Student: Which surface does this nanobody cover? Its target is a RelE/ParE family toxin from a type II toxin-antitoxin system of Sphaerotilaceae.

Target: MTPKYTVTLLQEAVEDLRRLEDFSIERELASETPDWTNPQRALDAIREGMRLLSWSPFTCRRAELGNGRSRELIVPFGGTGYIVLFEIVGDHVIVGAVRHQREEDYRH

Starting nanobody: EVQLVESGGGQVETGGSLRLSCQASGSLDSIKVVAWFRQRPGKEREFVATILISKGITTYGSSVKGRFTISRDNAKSTVYLQMNSLKPEDTAVYYCYALLFGGSSWGQGTQVTVSS

In silico complex, binder last:
């Protein structure tokens, strides 16, 4: 059985993933007991969530603000999580942004 | 995918020194973090030391701080763990770990045995 949708990340979403990994690295550097597997595990959780969009992207809620076509995938991780913002265009899922669910920690 | 090969383990007397090496299969420039972990007999794997490759920032576990030093040689694509003032409690398998954007790798481990 093959997936019904092709998931594609826009460059902005790829850059978001890079920034999220960098943030995770900084948090581990500040920890007295770092777990250096956490940055990769967080990215893996996000990637698994995006992989599942290739099967059933319409089950995700629409974003409250936006162009009316955007949807959100919530990816839990540890005591927090991530939000994947995407649109469905034909048989493609276009991921436009990824952010930390607690955006205030990200912004400073 | 990056591959990591540890070497430099062996047997040493209490108070002695060893230098572990972790050689990466490519340039260190692609790696964000290299860390050493160890697994003592009957214990979970525990953090030993970290180096952030881009800035050279290092951190250490409390049980090894002041005795161990992590460093790198970019020309040889190698990260080192200099272990001084070794104690029997340092007996463990030592693992190198590398974190890249979108990937990570563990080495196979090298045994360190500190005899009394």
């Amino acid at each position: 059985m093959t997936p019904k949708y092709t998931v594609t990340l826009l460059q902005e979403a790829v850059e978001d993933l890079r920034r999220l990994e960098d943030f995770s690295i900084e948090r581990e550097l500040a920890s007295e007991t770092p777990d250096w597997t956490n940055p990769q595990r967080a990215l893996d959780a996000i990637r698994e969530g995006m992989r599942l969009l290739s099967w059933s992207p319409f089950t995700c809620r629409r974003a409250e603000l936006g162009n009316g076509r955007s949807r959100e995938l919530i990816v839990p991780f540890g005591g927090t999580g991530y939000i994947v913002l995407f649109e469905i265009v034909g048989d493609h899922v276009i991921v436009g942004a990824v952010r930390h669910q607690r955006e205030e920690d990200y912004r400073h | 995918e990056v591959q990591l090969v540890e070497s430099g383990g062996g047997q040493v007397e209490t108070g002695g020194s060893l230098r572990l090496s972790c050689q990466a299969s490519g340039s260190l420039d692609s790696i964000k973090v290299v860390a050493w972990f160890r697994q003592r007999p009957g214990k979970e794997r525990e953090f030993v030391a970290t180096i952030l490759i881009s800035k050279g920032i290092t951190t250490y576990g409390s049980s090894v701080k002041g005795r161990f030093t992590i460093s790198r040689d970019n020309a040889k694509s190698t990260v080192y763990l200099q272990m001084n003032s070794l104690k029997p409690e340092d007996t463990a398998v030592y693992y190198c770990y590398a974190l890249l954007f979108g990937g990570s790798s563990w080495g196979q481990g090298t045994q360190v045995t500190v005899s009394s």

Tutor: It covers two helical stretches of the toxin and the loop between them, which carries W36. Numbering each chain sequentially, the binder's V33, A35, F37, F47, T50 and Y97 surround that tryptophan. The binder's K32 forms salt bridges with the target's E21 and D22, while CDR3 lies across the helices. All structures here, and all gains, losses or unchanged outcomes, are computed rather than measured.

Student: Taking the starting design as the baseline, what does the first trial, T50→I in the binder's CDR2, do?

Tutor: The modelled interaction gets much weaker. T50 both touches the target's W36 and hydrogen-bonds to it, whereas the variant has no reliable placement on the toxin. Isoleucine keeps threonine's branched shape but lacks its hydroxyl, so the lost bond is a plausible cause.

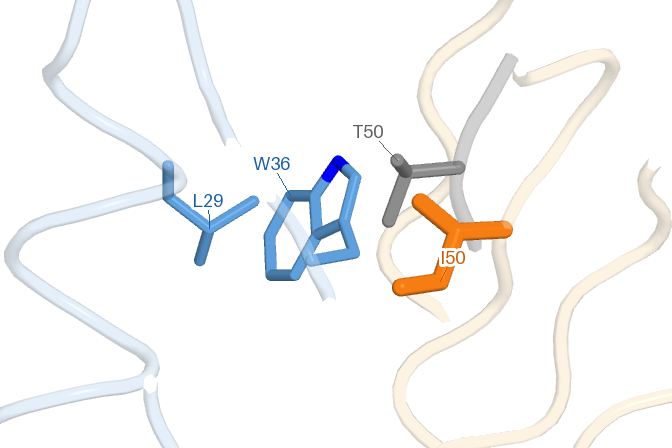
T50→I near the target's L29 and W36, with the old side chain gray, the new one orange and target residues blue. Each close-up shows one of several predicted models, with close polar atoms joined by dashes; the text follows the consensus of the predictions, so the two can differ.

Student: What about L99→W, in CDR3?

Tutor: It is predicted to bind far worse. L99 rests against the target's I25 and P39, a nonpolar pairing that suits leucine. Tryptophan is hydrophobic too, but its rigid double ring may be too large here. No dependable binding arrangement emerges.

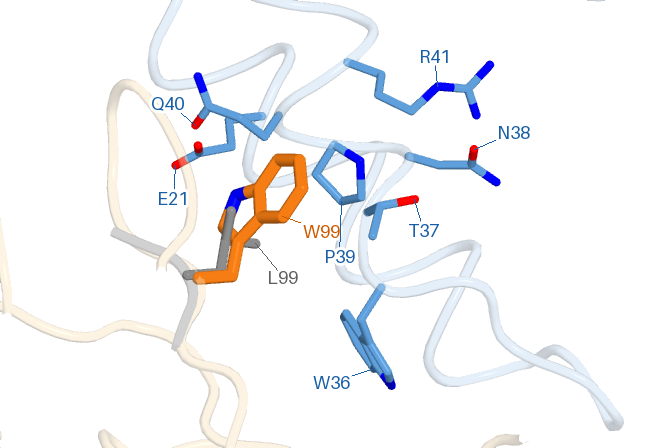
L99→W overlaid on the baseline pose, near the target's E21, W36, P39 and Q40.

Student: And tryptophan in CDR2, with T50→W?

Tutor: The modelled interface deteriorates sharply, and the nanobody's position becomes uncertain. Like isoleucine, tryptophan removes the hydroxyl and adds bulk beside the target's W36. Both results suggest a need for a small hydrogen-bonding side chain, though they don't separate size from polarity.

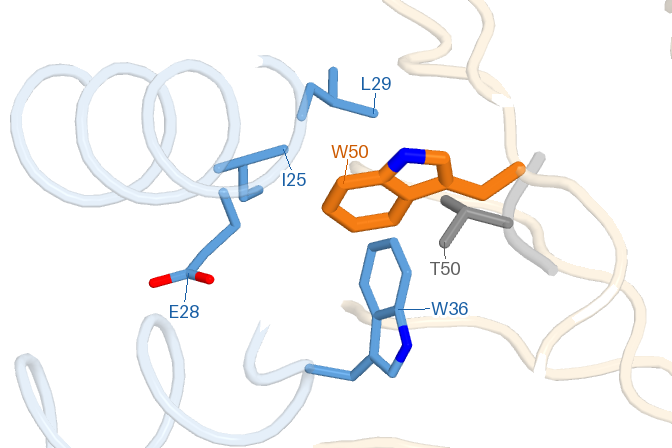
T50→W with the target's I25, E28, L29 and W36.

Student: How does G102→V fare in CDR3?

Tutor: It underperforms in silico. G102 only grazes the target's E21, Q40, L43 and R47, and valine just brushes Q40 and R47. Elsewhere, the binder's K32 gains close contact with E21, and the backbone of its F101 gains a hydrogen bond to R47. The contacts don't explain the decline, though valine's nonpolar side chain offers little to such polar neighbours.

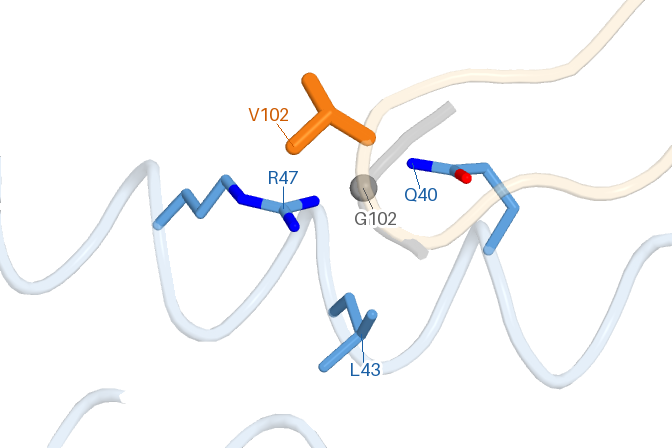
G102→V beside the target's Q40, L43 and R47.

Student: Next door, what happens with F101→D?

Tutor: That replacement is predicted to diminish binding. The phenylalanine ring lies against the target's V14, L17, R18 and L43, a patch of hydrocarbon that can include the stem of the arginine. Aspartate gives up those contacts and brings a negative charge close to the target's E21. Both changes probably cost something.

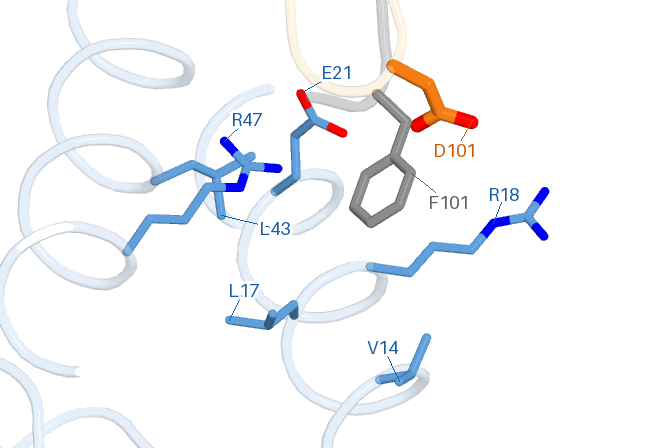
F101→D among the target's V14, L17, R18, E21, L43 and R47.

Student: Further along CDR3, what does S104→R do?

Tutor: The variant is predicted to bind much worse. The little serine sits against the target's Q40, and with arginine no credible complex forms in the model. Its length or its positive charge could be responsible.

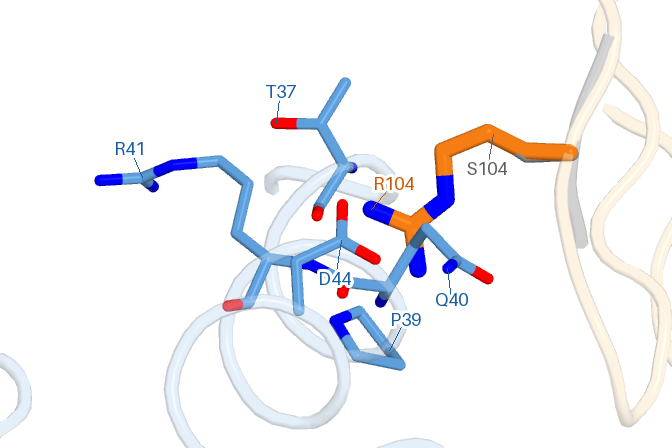
S104→R superimposed on the baseline pose, near the target's T37, P39, Q40, R41 and D44.

Student: Suppose the replacement is F101→L.

Tutor: Then the modelled interaction gets far weaker, with no trustworthy pose left. Leucine is hydrophobic, but smaller than phenylalanine and not flat, so it may fail to span the target's patch from V14 to L43. That doesn't explain why it fares even worse than aspartate.

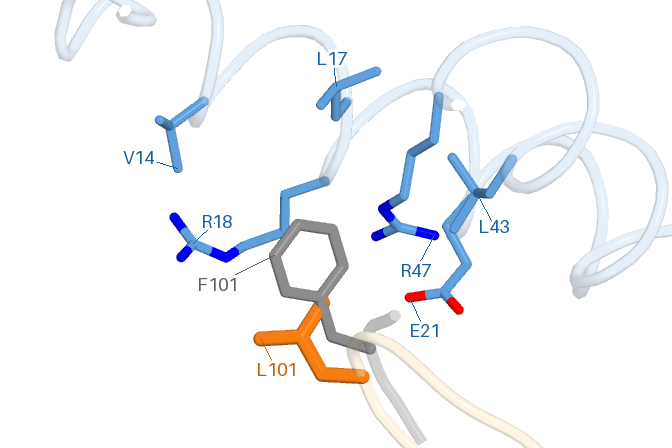
F101→L facing the target's V14, L17, R18, E21, L43 and R47.

Student: What comes of Y97→W, at the base of CDR3?

Tutor: It underperforms badly in silico. Y97 touches the target's W36 and T37 and hydrogen-bonds to the backbone of W36. Tryptophan stays aromatic but has no hydroxyl at its tip, so it probably cannot reproduce that bond. The variant's docking is too uncertain to check.

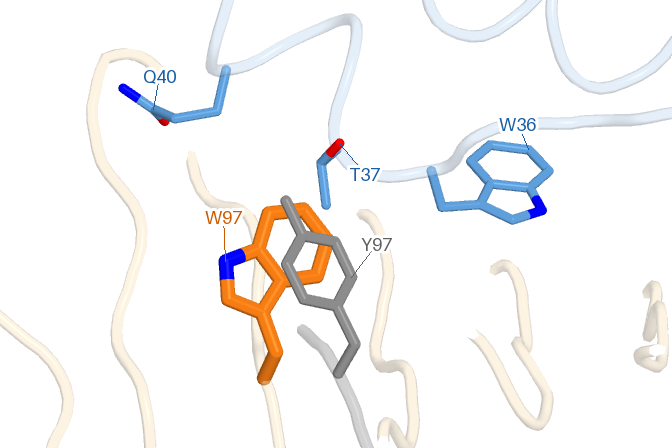
Y97→W next to the target's W36, T37 and Q40.

Student: And L99→I, an exchange between isomers?

Tutor: The modelled interface deteriorates severely, and no convincing pose remains. Isoleucine branches nearer the backbone, which may spoil the fit leucine has against the target's I25 and P39. Together with tryptophan, it suggests that shape matters here as well as hydrophobicity.

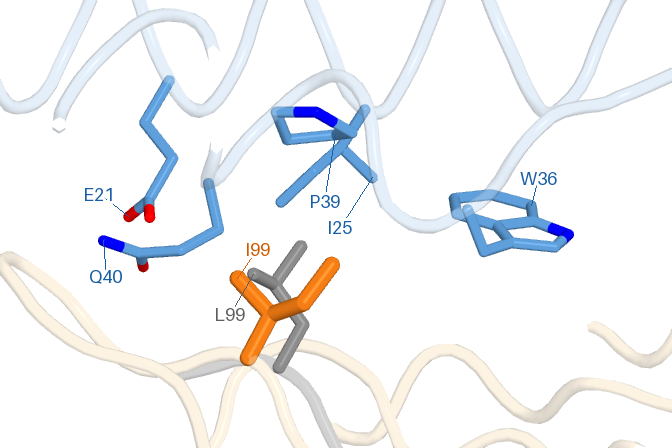
L99→I with the target's E21, I25, W36, P39 and Q40.

Student: How does S104→L compare with the baseline?

Tutor: Predicted binding is far worse, and the nanobody cannot be placed reliably. Leucine puts an uncharged, greasy group where serine meets the target's Q40. Arginine's charge therefore can't be the whole story at this position, and bulk is something the two share.

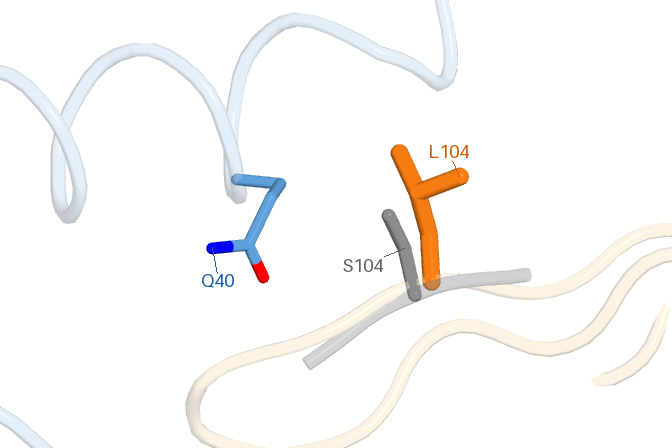
S104→L beside the target's Q40.

Student: What about S104→T?

Tutor: This too is predicted to diminish binding greatly. Threonine keeps the hydroxyl and adds only a methyl group, yet it yields no dependable complex. I would infer that there is very little room by the target's Q40, or that the loop tolerates branching poorly.

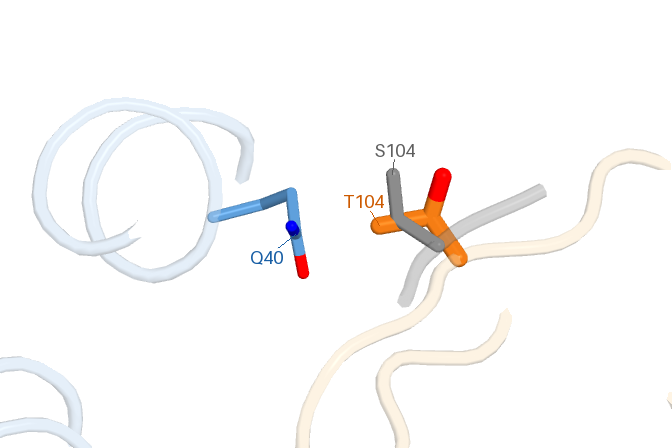
S104→T shown with the target's Q40.

Student: And S104→H?

Tutor: The modelled interaction again gets much weaker. Histidine could in principle hydrogen-bond to a glutamine, but no credible pose replaces the one with serine against the target's Q40. These four replacements differ in chemistry and are all larger than serine, so size is the simplest reading. The baseline is still the starting design.

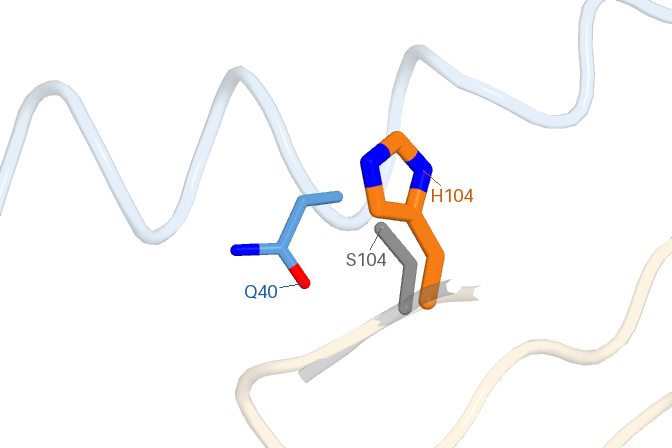
S104→H alongside the target's Q40.

Student: What does the trial of F101→W show?

Tutor: The modelled interface improves. Tryptophan keeps phenylalanine's contacts with the target's L17, R18 and L43, and trades V14 for E21. A broad, flat ring probably covers this face of the helices better, which also fits the declines with leucine and aspartate. W101 joins the baseline.

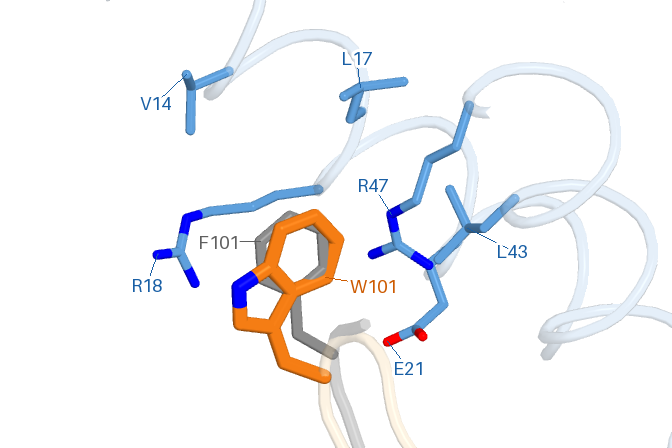
F101→W amid the target's V14, L17, R18, E21, L43 and R47.

Student: On that baseline, how does Y97→V do?

Tutor: It is predicted to bind far worse, with no well-defined complex. Valine has neither the ring that meets the target's W36 and T37 nor the hydroxyl to reach the W36 backbone. With a larger and a smaller residue both faring poorly, tyrosine's combination of length and hydrogen bonding seems to matter.

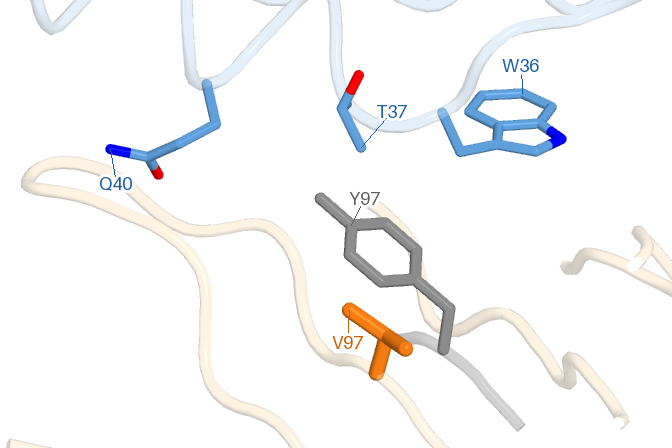
Y97→V near the target's W36, T37 and Q40.

Student: What is the effect of G102→D?

Tutor: It is predicted to boost binding. In this baseline G102 has a backbone hydrogen bond to the target's E21. Aspartate keeps it and adds a salt bridge with R47, a hydrogen bond to Q40 and contact with L43 and R47. These gains apparently outweigh its nearness to the target's negatively charged D44, and the loss of contact between the binder's V33 and the target's I25. Valine could offer neither side-chain bond. D102 is carried forward.

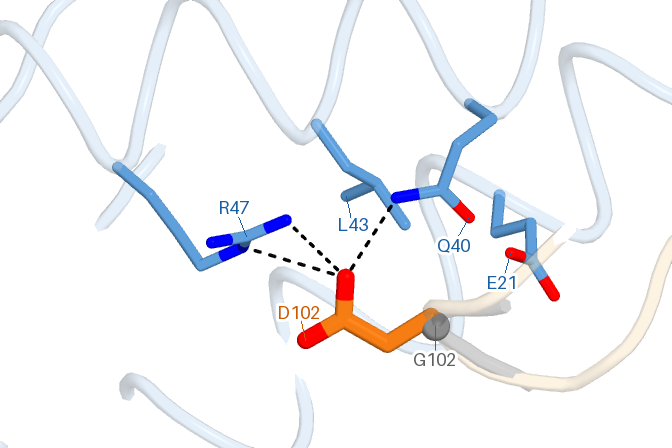
G102→D with the target's E21, Q40, L43 and R47.

Student: With that in place, what about W101→D?

Tutor: The modelled interaction gets far weaker, and the pose becomes unreliable. The ring covering the target's L17, R18, E21 and L43 is gone, and, as before, a carboxylate would probably sit near E21. Aspartate evidently suits position 102 but not its neighbour, so the baseline keeps W101.

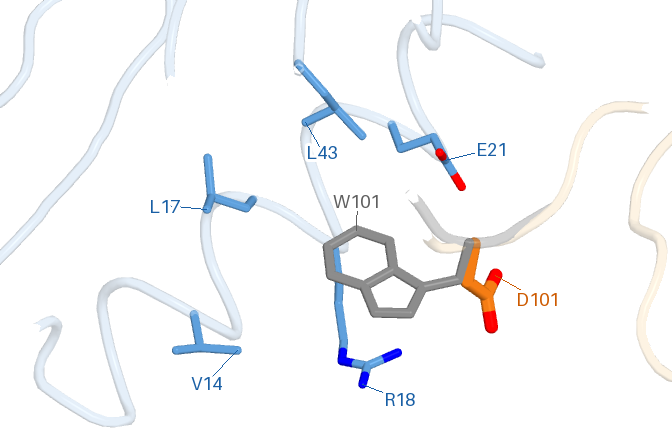
W101→D laid over the baseline pose, with the target's V14, L17, R18, E21 and L43.

Student: How does G103→S turn out?

Tutor: It outperforms the baseline in silico. Glycine and serine make the same backbone hydrogen bond to the target's Q40, so the contacts don't account for the gain. Serine is less flexible and might steady the loop, but that is conjecture. S103 becomes part of the baseline.

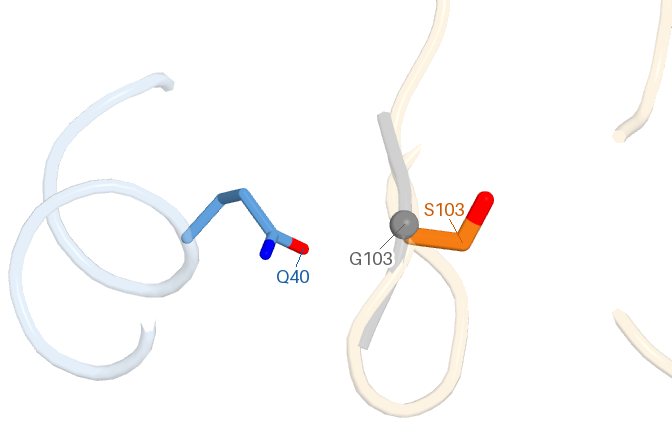
G103→S next to the target's Q40.

Student: And D102→Q?

Tutor: The modelled interface deteriorates greatly. Aspartate's salt bridge with the target's R47 and its hydrogen bonds to E21 and Q40 disappear, and glutamine only skims those residues, L17 and L43. The binder's W101 also loses touch with L43. Although the like-charge pairing with D44 is removed, a longer, neutral side chain seems unable to anchor the loop as the short acid does.

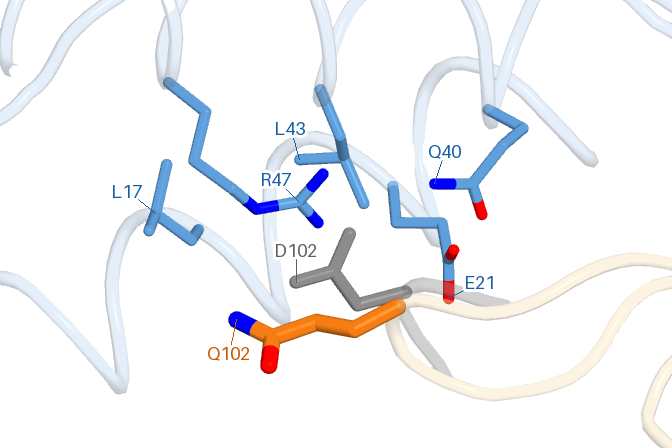
D102→Q among the target's L17, E21, Q40, L43 and R47.

Student: What happens with A35→L, in CDR1?

Tutor: Binding is predicted to be much worse. Alanine's methyl group touches the target's W36, and with leucine the nanobody has no dependable placement. The small residue probably leaves the space that the target's tryptophan needs.

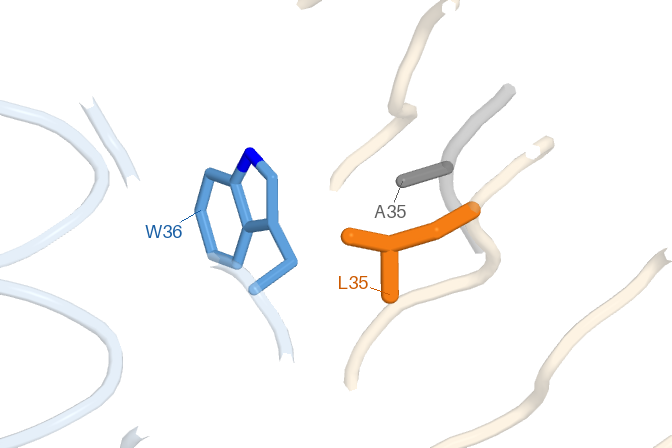
A35→L beside the target's W36.

Student: Which design comes out best overall?

Tutor: The one carrying F101→W/G102→D/G103→S. It is predicted to bind far better than the start, and its interface is modelled with confidence. In that model the binder's V33 touches the target's I25 once more, and the framework residue W106 meets the target's T37.

Final nanobody: EVQLVESGGGQVETGGSLRLSCQASGSLDSIKVVAWFRQRPGKEREFVATILISKGITTYGSSVKGRFTISRDNAKSTVYLQMNSLKPEDTAVYYCYALLWDSSSWGQGTQVTVSS

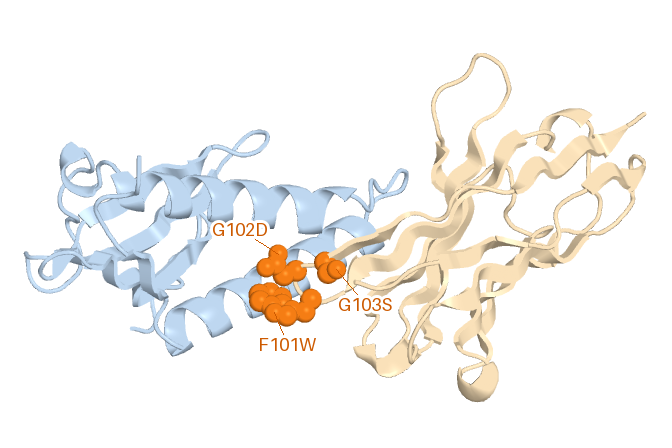
The whole final complex, with the target pale blue, the binder pale orange and the side chains from F101→W/G102→D/G103→S as orange spheres.

Student: So what does this target want from a binder?

Tutor: Around the target's W36, the predictions favor keeping the starting pocket: a small A35, with T50 and Y97 supplying hydrogen bonds. The binder's V33, F37 and F47 also line it, and K32 pairs with the target's E21 and D22, but those four are untested. Against the target's I25 and P39, leucine is the favored shape at binder position 99.

Across the helices, they favor a large aromatic ring at binder position 101, tryptophan above all, over the target's L17, R18 and L43. They favor a short acid at 102 to engage the target's R47 and Q40, and serine at both 103 and 104 beside Q40.

The predictions argue against added bulk at binder positions 35, 50 and 104, a smaller or acidic residue at 101, and valine or glutamine at 102. They also warn against assuming that similar residues are interchangeable, since L99→I, Y97→W and S104→T each make the modelled interaction far weaker.